# Mutations in a nanobody designed against a G39P N-terminal domain-containing protein

The starting design was a nanobody modelled against a largely helical patch of the replicative helicase inhibitor G39P N-terminal domain-containing protein from Erysipelotrichaceae. All structures and binding outcomes were predictions drawn from modelled interfaces, not measurements.

Target sequence: MTKEETRDVLRVIRASYPHSFNKMSVDDKKDLLAVWSDMFVNDDPMLVMTAVKSYIRSNPSQFAPSVGQIVDLMSKLSNPNTIDADTAWNIVYKALSNSGYQAKEEFAKLPPEVQAGVGSPDQLRTWALMDVSEVQTVVMSMFKKGYSTRIKEKREFDKLPDNAKNLISGLTDSKKLTNG

Starting nanobody: QVQLQESGGGLVQAGGSLTLSCAVSGLISSVKIMGWFRQAPGKEREFVAAILISFGNTYYTDSVKGRFTISRDNAKNTVFLQMNSLKPEDTAVYYCAAEVTPGRGDLPDPDEFDYWGQGTQVTVSS

Predicted complex (target, then binder):
């Protein structure tokens, strides 16, 4: 967002939470503008404003939203098609009916994030050969926990500013370049 | 420590039907897969049908799909092979088999099955 777009966002927040802003000096307002402008420099102003309005409408708090709260809402709004852990497990459980001898084919049909949660076709075969009661208790619990952790870690990475994402990606790629 | 006993074989005319039974005893809880295999004279033992004990899913060789049905009676620890529309090519000794440590193959492999019955003869006349 530009500084002007950031001012528009902060004006909406201030109008909704006047007690959070009523004692700010001119220098305090400049610092707030600078921080929010920097934190959202590469973000779509319409997405940021939508997240702010969603917070105001849905949250009964008397406190203005933090940058972190808005970034979290932006992540949720940007990824509406994220498969939750319960849905991911139902996809896996349905696949288990064929995974005794067709585990390769069933694994290949899974969405990529669900594939990552399962790990391999051999894992589907192993679960298909276990007791249904153990699968529906122990395996389901472990899968949902690991899947939720993986999705949370991806969401935390996606919340990083683009410059931080590029820095982290460059460090990963430099390991590959040193081999070649 | 799993014992398997086949029954229900015999002579039947082409187009007829026959039901094979496999009584399972011993350490039944260790069994993961039950299967039927057959061996015609001068040929290798071939897969016919399999059932996974826990999820109950079934698998068939192509030549018997739609004609044969594998099923299980949980109360009697018995596995069945319903054979319909029998052909002379189905003539073989039929074996019941149990697998306790499943292999990684895409198809049931007789070398991976741990326990075998003695076999029952099925003869389909023209």

Numbering runs sequentially along each chain, without an antibody scheme. In the binder's CDR2, Phe55 lay against target Tyr93, Leu96, Ala128, Val132 and Val135, while Ser54, Asn57 and Tyr59 hydrogen-bonded to the target backbone. Binder Ile33 in CDR1 touched target Tyr101 and Leu129, and CDR3 reached both of these as well as Asp122 and Arg125. Each round was compared with the parent sequence, the best design up to that point.

Round 1. Binder Asn57 was mutated to Lys and Asp106 to Glu. Asn57 had hydrogen-bonded to the backbone of target Ser97, and Asp106 had grazed target Tyr101 and Lys104. The predicted verdict was an improved binder, and both mutations were kept. Lys57 stayed against target Ser97 and hydrogen-bonded to Asn98, while Glu106 remained peripheral. The new bond may have helped, but neither mutation was tested alone.

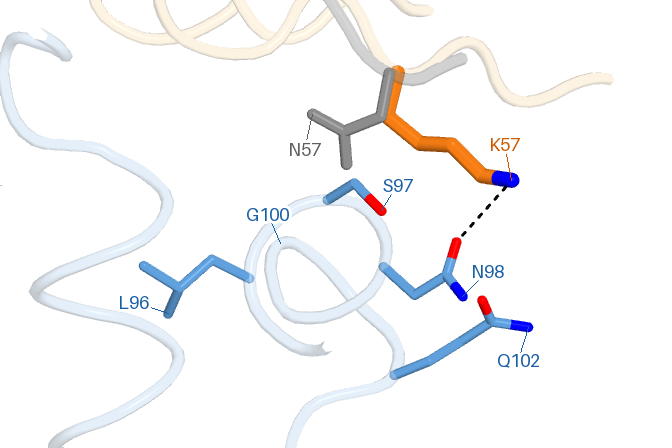
Binder Asn57 to Lys near target Ser97 and Asn98, with the old side chain gray, the new one orange and target residues blue. Only one of the repeated predictions is pictured each time, with dashes for its possible hydrogen bonds; the description keeps to bonds found in a majority of the models.

Round 2. Binder Leu107, in CDR3 and only brushing target Tyr101, was mutated to Ala. The variant was predicted to associate more readily and became the parent sequence. Ala107 made equally little contact, so the contacts did not explain the gain.

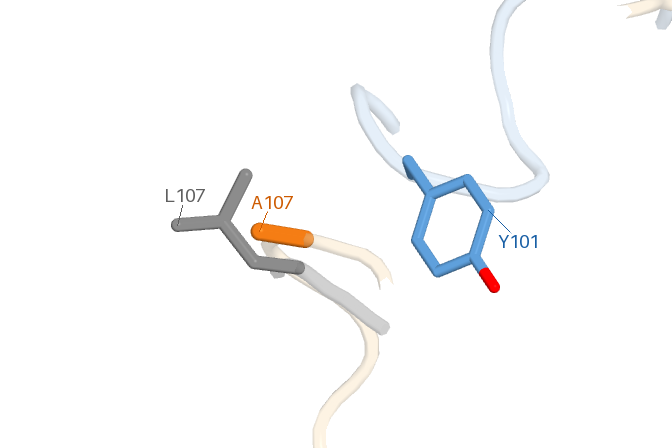
Binder Leu107 to Ala beside target Tyr101.

Round 3. Binder Val31, a CDR1 residue without lasting target contact, was mutated to Ile. The variant was expected to bind about as strongly, and the parent sequence stood. Ile31 also stayed off the target, presumably leaving its extra carbon nothing to touch.

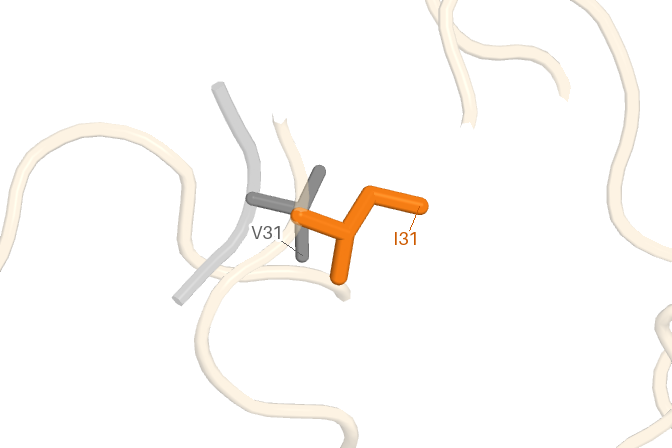
Binder Val31 to Ile, with no target residue close enough to draw.

Round 4. Binder Tyr59, which rested against target Tyr101, was mutated to Ser. In the model this appeared to compromise binding, and it was dropped. Ser59 scarcely reached Tyr101, suggesting that this aromatic residue in a target loop needed a larger partner.

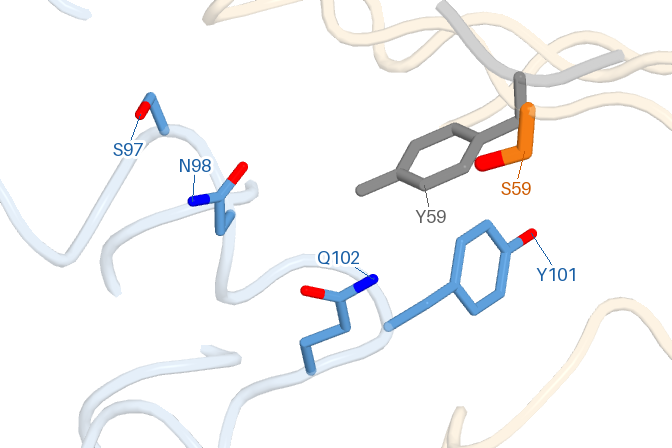
Binder Tyr59 to Ser near target Asn98 and Tyr101.

Round 5. Binder Pro102 and Arg104, in CDR3, were both mutated to Phe. Pro102 had lain against target Leu129, and Arg104 had by this stage only skimmed target Arg125. The target was predicted to be bound far worse than by the parent sequence. Both contacts persisted and so did not account for the loss. Removing a rigid proline or a charge may have unsettled the loop.

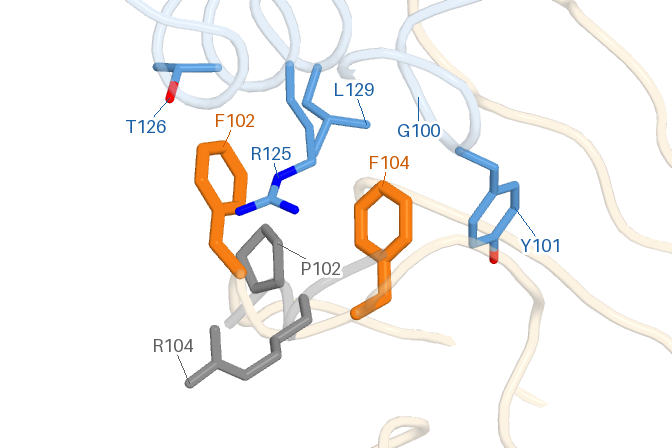
Binder Pro102 to Phe and Arg104 to Phe near target Arg125 and Leu129.

Round 6. Binder Leu52, in CDR2 and touching target Gly100, Tyr101 and Leu129, was mutated to Val. The mutation was computed to be affinity-enhancing and was carried forward. Val52 itself made little contact. However, binder Ser54 exchanged its hydrogen bonds to the backbone of target Met130 and Val132 for one to Ala128, and binder Tyr59 gained one to the backbone of target Asn98. The smaller side chain may have let CDR2 settle more favorably.

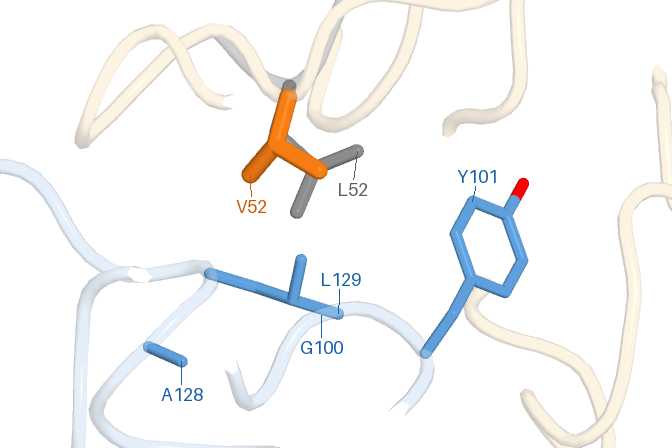
Binder Leu52 to Val near target Gly100, Tyr101, Ala128 and Leu129.

Round 7. Binder Ser54 and Gly105 were both mutated to Met. Ser54 had bonded to target Ala128 and touched Leu129, while Gly105 had grazed target Gly100, Tyr101 and Arg125. The predicted verdict was a severely impaired binder. Met54 lost the hydrogen bond and lay against target Val132, which binder Phe55 no longer touched; Met105 made little contact. Crowding at position 54 and lost glycine flexibility were both plausible causes.

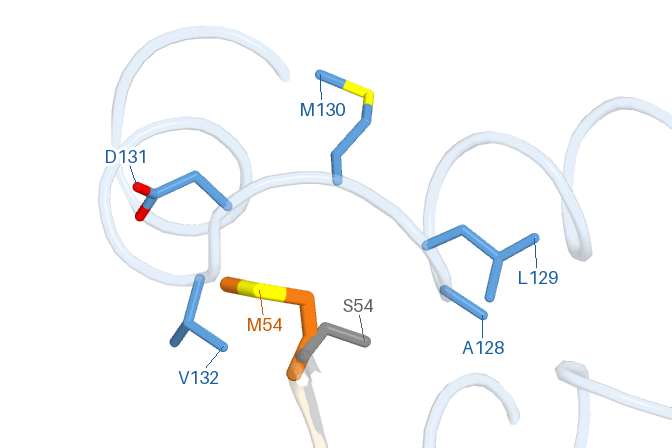
Binder Ser54 to Met near target Ala128, Leu129 and Val132.

Round 8. Binder Lys32, in CDR1 alongside target Leu129, was mutated to Ser. The variant was predicted to associate less readily than the parent sequence. Ser32 still touched Leu129, but binder Ser54 no longer did. Lysine's long aliphatic stem may have helped enclose this hydrophobic target residue.

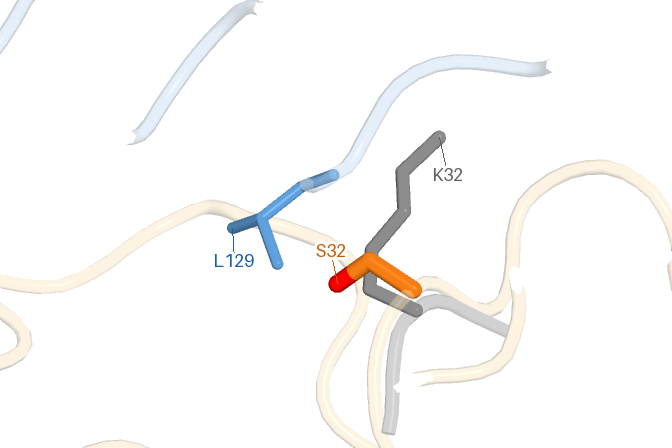
Binder Lys32 to Ser beside target Leu129.

Round 9. Binder Ser54 was mutated to Met and Phe55 to Val. Ser54 had engaged target Ala128 and Leu129, and Phe55 had spanned target Tyr93, Leu96, Ser97, Ala128 and Val132. The variant was expected to bind less strongly. Val55 retained only Ser97, while Met54 spread over target Ala128, Met130, Val132 and Val135. That packing apparently could not replace the ring and the hydrogen bonds lost from binder Ser54 and Tyr59.

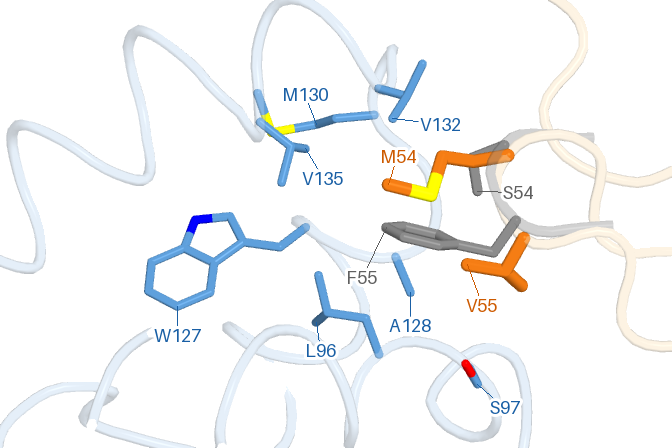
Binder Ser54 to Met and Phe55 to Val near target Ser97, Ala128 and Val132.

Round 10. Binder Phe55, covering that same mostly hydrophobic patch, was mutated to Leu. The prediction indicated compromised binding. Leu55 kept target Leu96, Ser97 and Val132 but lost Tyr93 and Ala128, suggesting that hydrophobicity without the ring's breadth was insufficient.

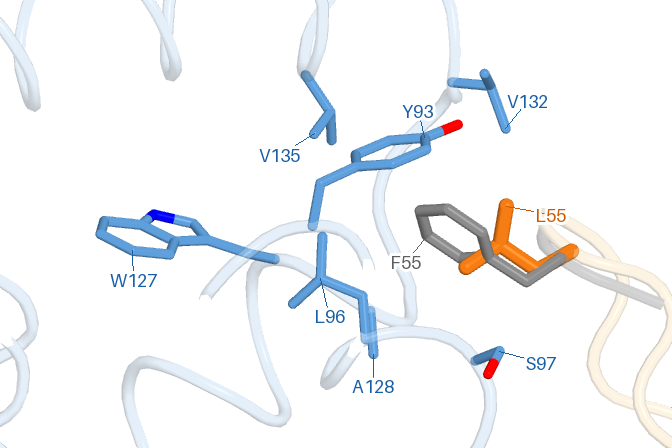
Binder Phe55 to Leu near target Tyr93, Leu96, Ala128 and Val132.

Round 11. Binder Phe55, whose ring bridged target Tyr93 and Ala128, was mutated to Met. Following this change, the target was predicted to be bound worse than by the parent sequence. Met55 lost the same contacts as leucine had, so a flexible chain seemed no substitute for a flat ring either.

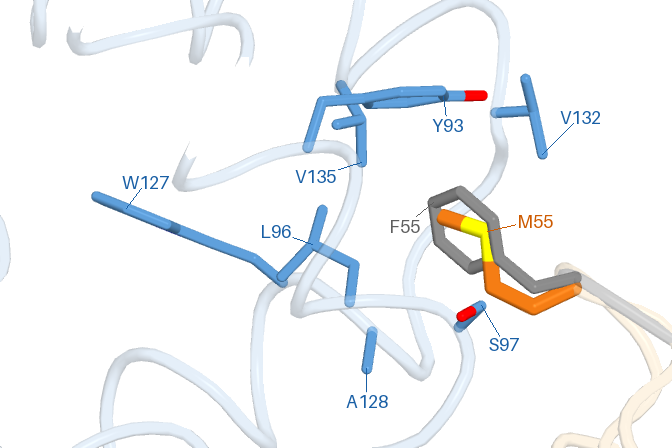
Binder Phe55 to Met near target Tyr93, Leu96, Ala128 and Val132.

Round 12. Binder Tyr59, which touched target Tyr101 and bonded to the Asn98 backbone, was mutated to Leu. This was computed to be affinity-neutral and was not kept. Leu59 lost the bond but stayed against Tyr101, which binder Val52 now also touched. Taken with the serine result, this suggested that nonpolar bulk mattered more here than the hydroxyl.

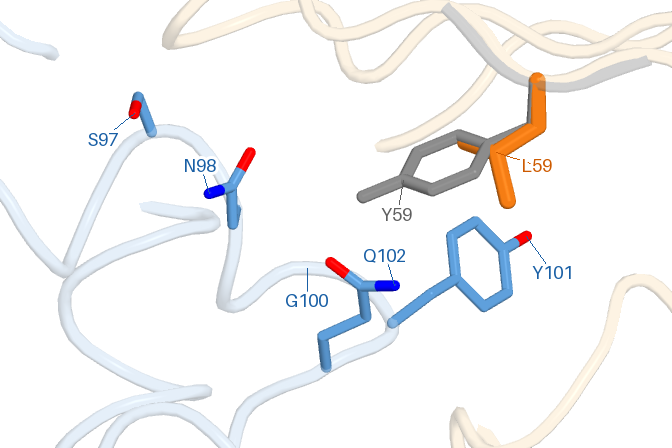
Binder Tyr59 to Leu near target Asn98 and Tyr101.

Round 13. Binder Pro102, lying against target Leu129, was mutated to Gln. The predicted verdict was an equivalent binder, and the parent sequence stood. Gln102 kept that contact and hydrogen-bonded to target Thr126, but binder Tyr59 lost its bond to target Asn98, perhaps cancelling the gain. Proline thus seemed dispensable, making its loss alone an unlikely explanation for round 5.

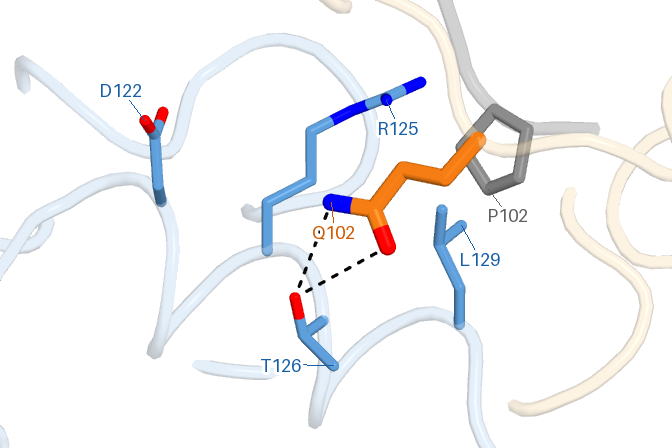
Binder Pro102 to Gln near target Thr126 and Leu129.

Round 14. Binder Tyr59 was mutated to Leu and Ala107 to Arg. Tyr59 had engaged target Asn98 and Tyr101, and Ala107 had brushed Tyr101. The variant was predicted to associate less readily. Leu59 held Tyr101 and Arg107 hardly touched it, but binder Glu99 lost its salt bridge to target Arg125, and binder Lys32 left target Leu129. Because Leu59 alone had been neutral, the bulky, charged Arg107 was the likelier cause.

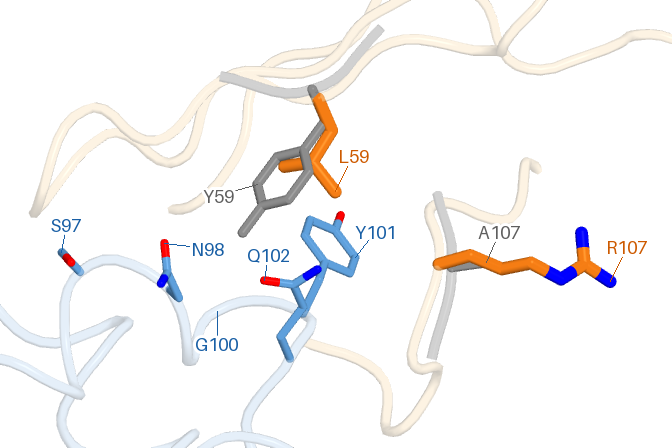
Binder Tyr59 to Leu and Ala107 to Arg near target Asn98 and Tyr101.

Round 15. Binder Phe113, in CDR3 at the fringe of target Tyr101, was mutated to Met. The variant was expected to bind about as strongly and was not adopted. Met113 was equally peripheral, suggesting that the ring had contributed little to the interface.

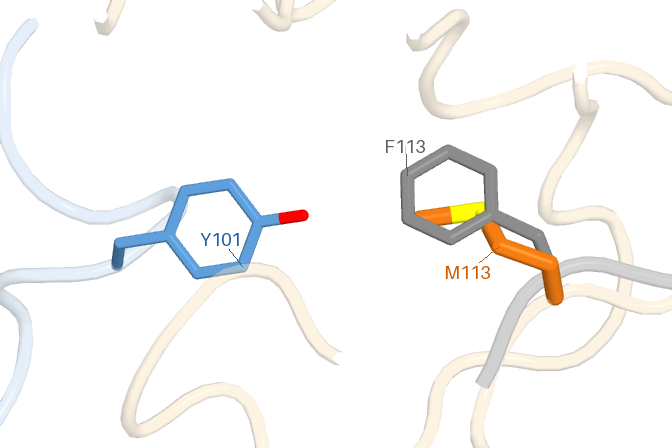
Binder Phe113 to Met near target Tyr101.

Round 16. Binder Tyr59, the partner of target Asn98 and Tyr101, was mutated to Arg, and Ala107, which grazed Tyr101, to Ile. In the model the pair appeared to compromise binding severely. Arg59 stayed against Tyr101 without the Asn98 bond, and Ile107 made no lasting contact. Binder Lys32 and Ser54 left target Leu129 and binder Ile33 left target Tyr101, although binder Val52 gained both. Charge at 59, bulk at 107 or both may have shifted the loops.

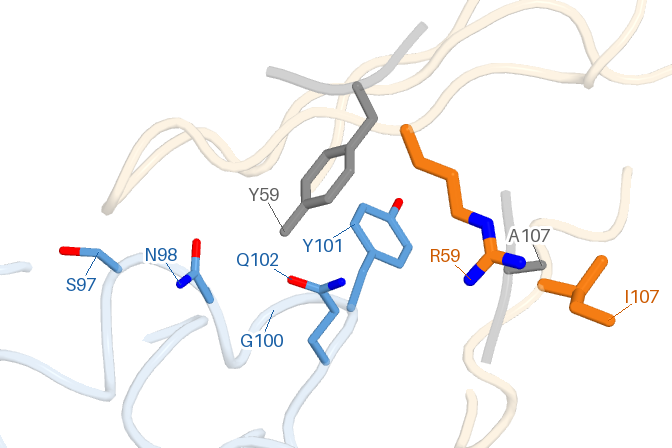
Binder Tyr59 to Arg and Ala107 to Ile near target Asn98 and Tyr101.

Round 17. Binder Lys32, against target Leu129, was mutated to Leu, and Phe55, on the hydrophobic patch, to Met. The target was predicted to be bound worse than by the parent sequence. Leu32 scarcely reached Leu129, and Met55 kept only target Leu96 and Val132. Met55 had been unfavorable alone, so the effect of Leu32 remained unresolved.

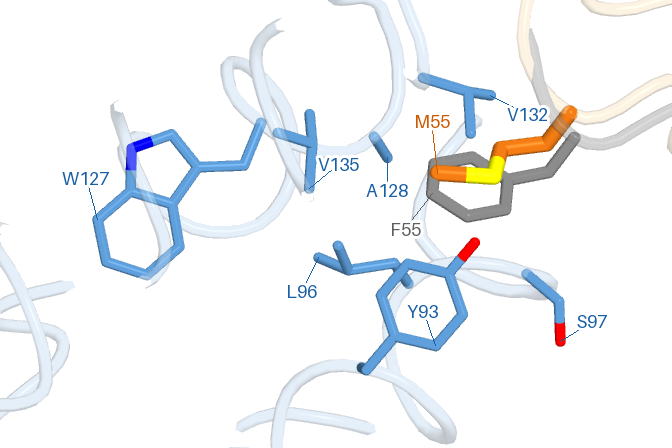
Binder Phe55 to Met near target Tyr93, Leu96 and Val132.

The best design came from round 6 and carried Leu52 to Val, Asn57 to Lys, Asp106 to Glu and Leu107 to Ala. It was predicted to bind far better than the starting design, with moderate confidence in the modelled interface.

Final nanobody: QVQLQESGGGLVQAGGSLTLSCAVSGLISSVKIMGWFRQAPGKEREFVAAIVISFGKTYYTDSVKGRFTISRDNAKNTVFLQMNSLKPEDTAVYYCAAEVTPGRGEAPDPDEFDYWGQGTQVTVSS

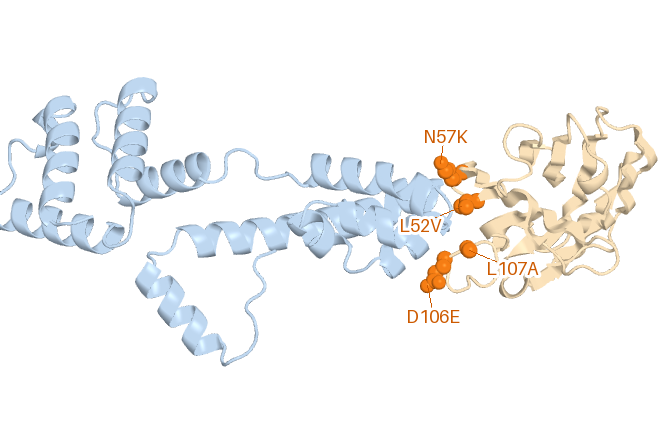
The final complex, with the target pale blue, the binder pale orange and side chains that differ from the start shown as orange spheres.

Overall, the predictions favored an interface led by CDR2. This meant an aromatic ring at binder position 55 across target Tyr93, Leu96, Ala128 and Val132, and Tyr or Leu at 59 against target Tyr101. A small hydrogen-bonding residue at 54 and Lys at 57 also appeared suitable, though both positions were changed only in paired mutations. Around this core, binder Lys32, Ile33 and Pro102 enclosed target Leu129, and binder Glu99 and the Gly103 backbone held target Arg125. Smaller side chains were favored at binder positions 52 and 107, while 31, 102 and 113 tolerated the single mutations tried. The predictions disfavored aliphatic replacements for Phe55, serine at 32 or 59, and the paired changes that put Met at 54, bulk at 107 or Phe at both 102 and 104.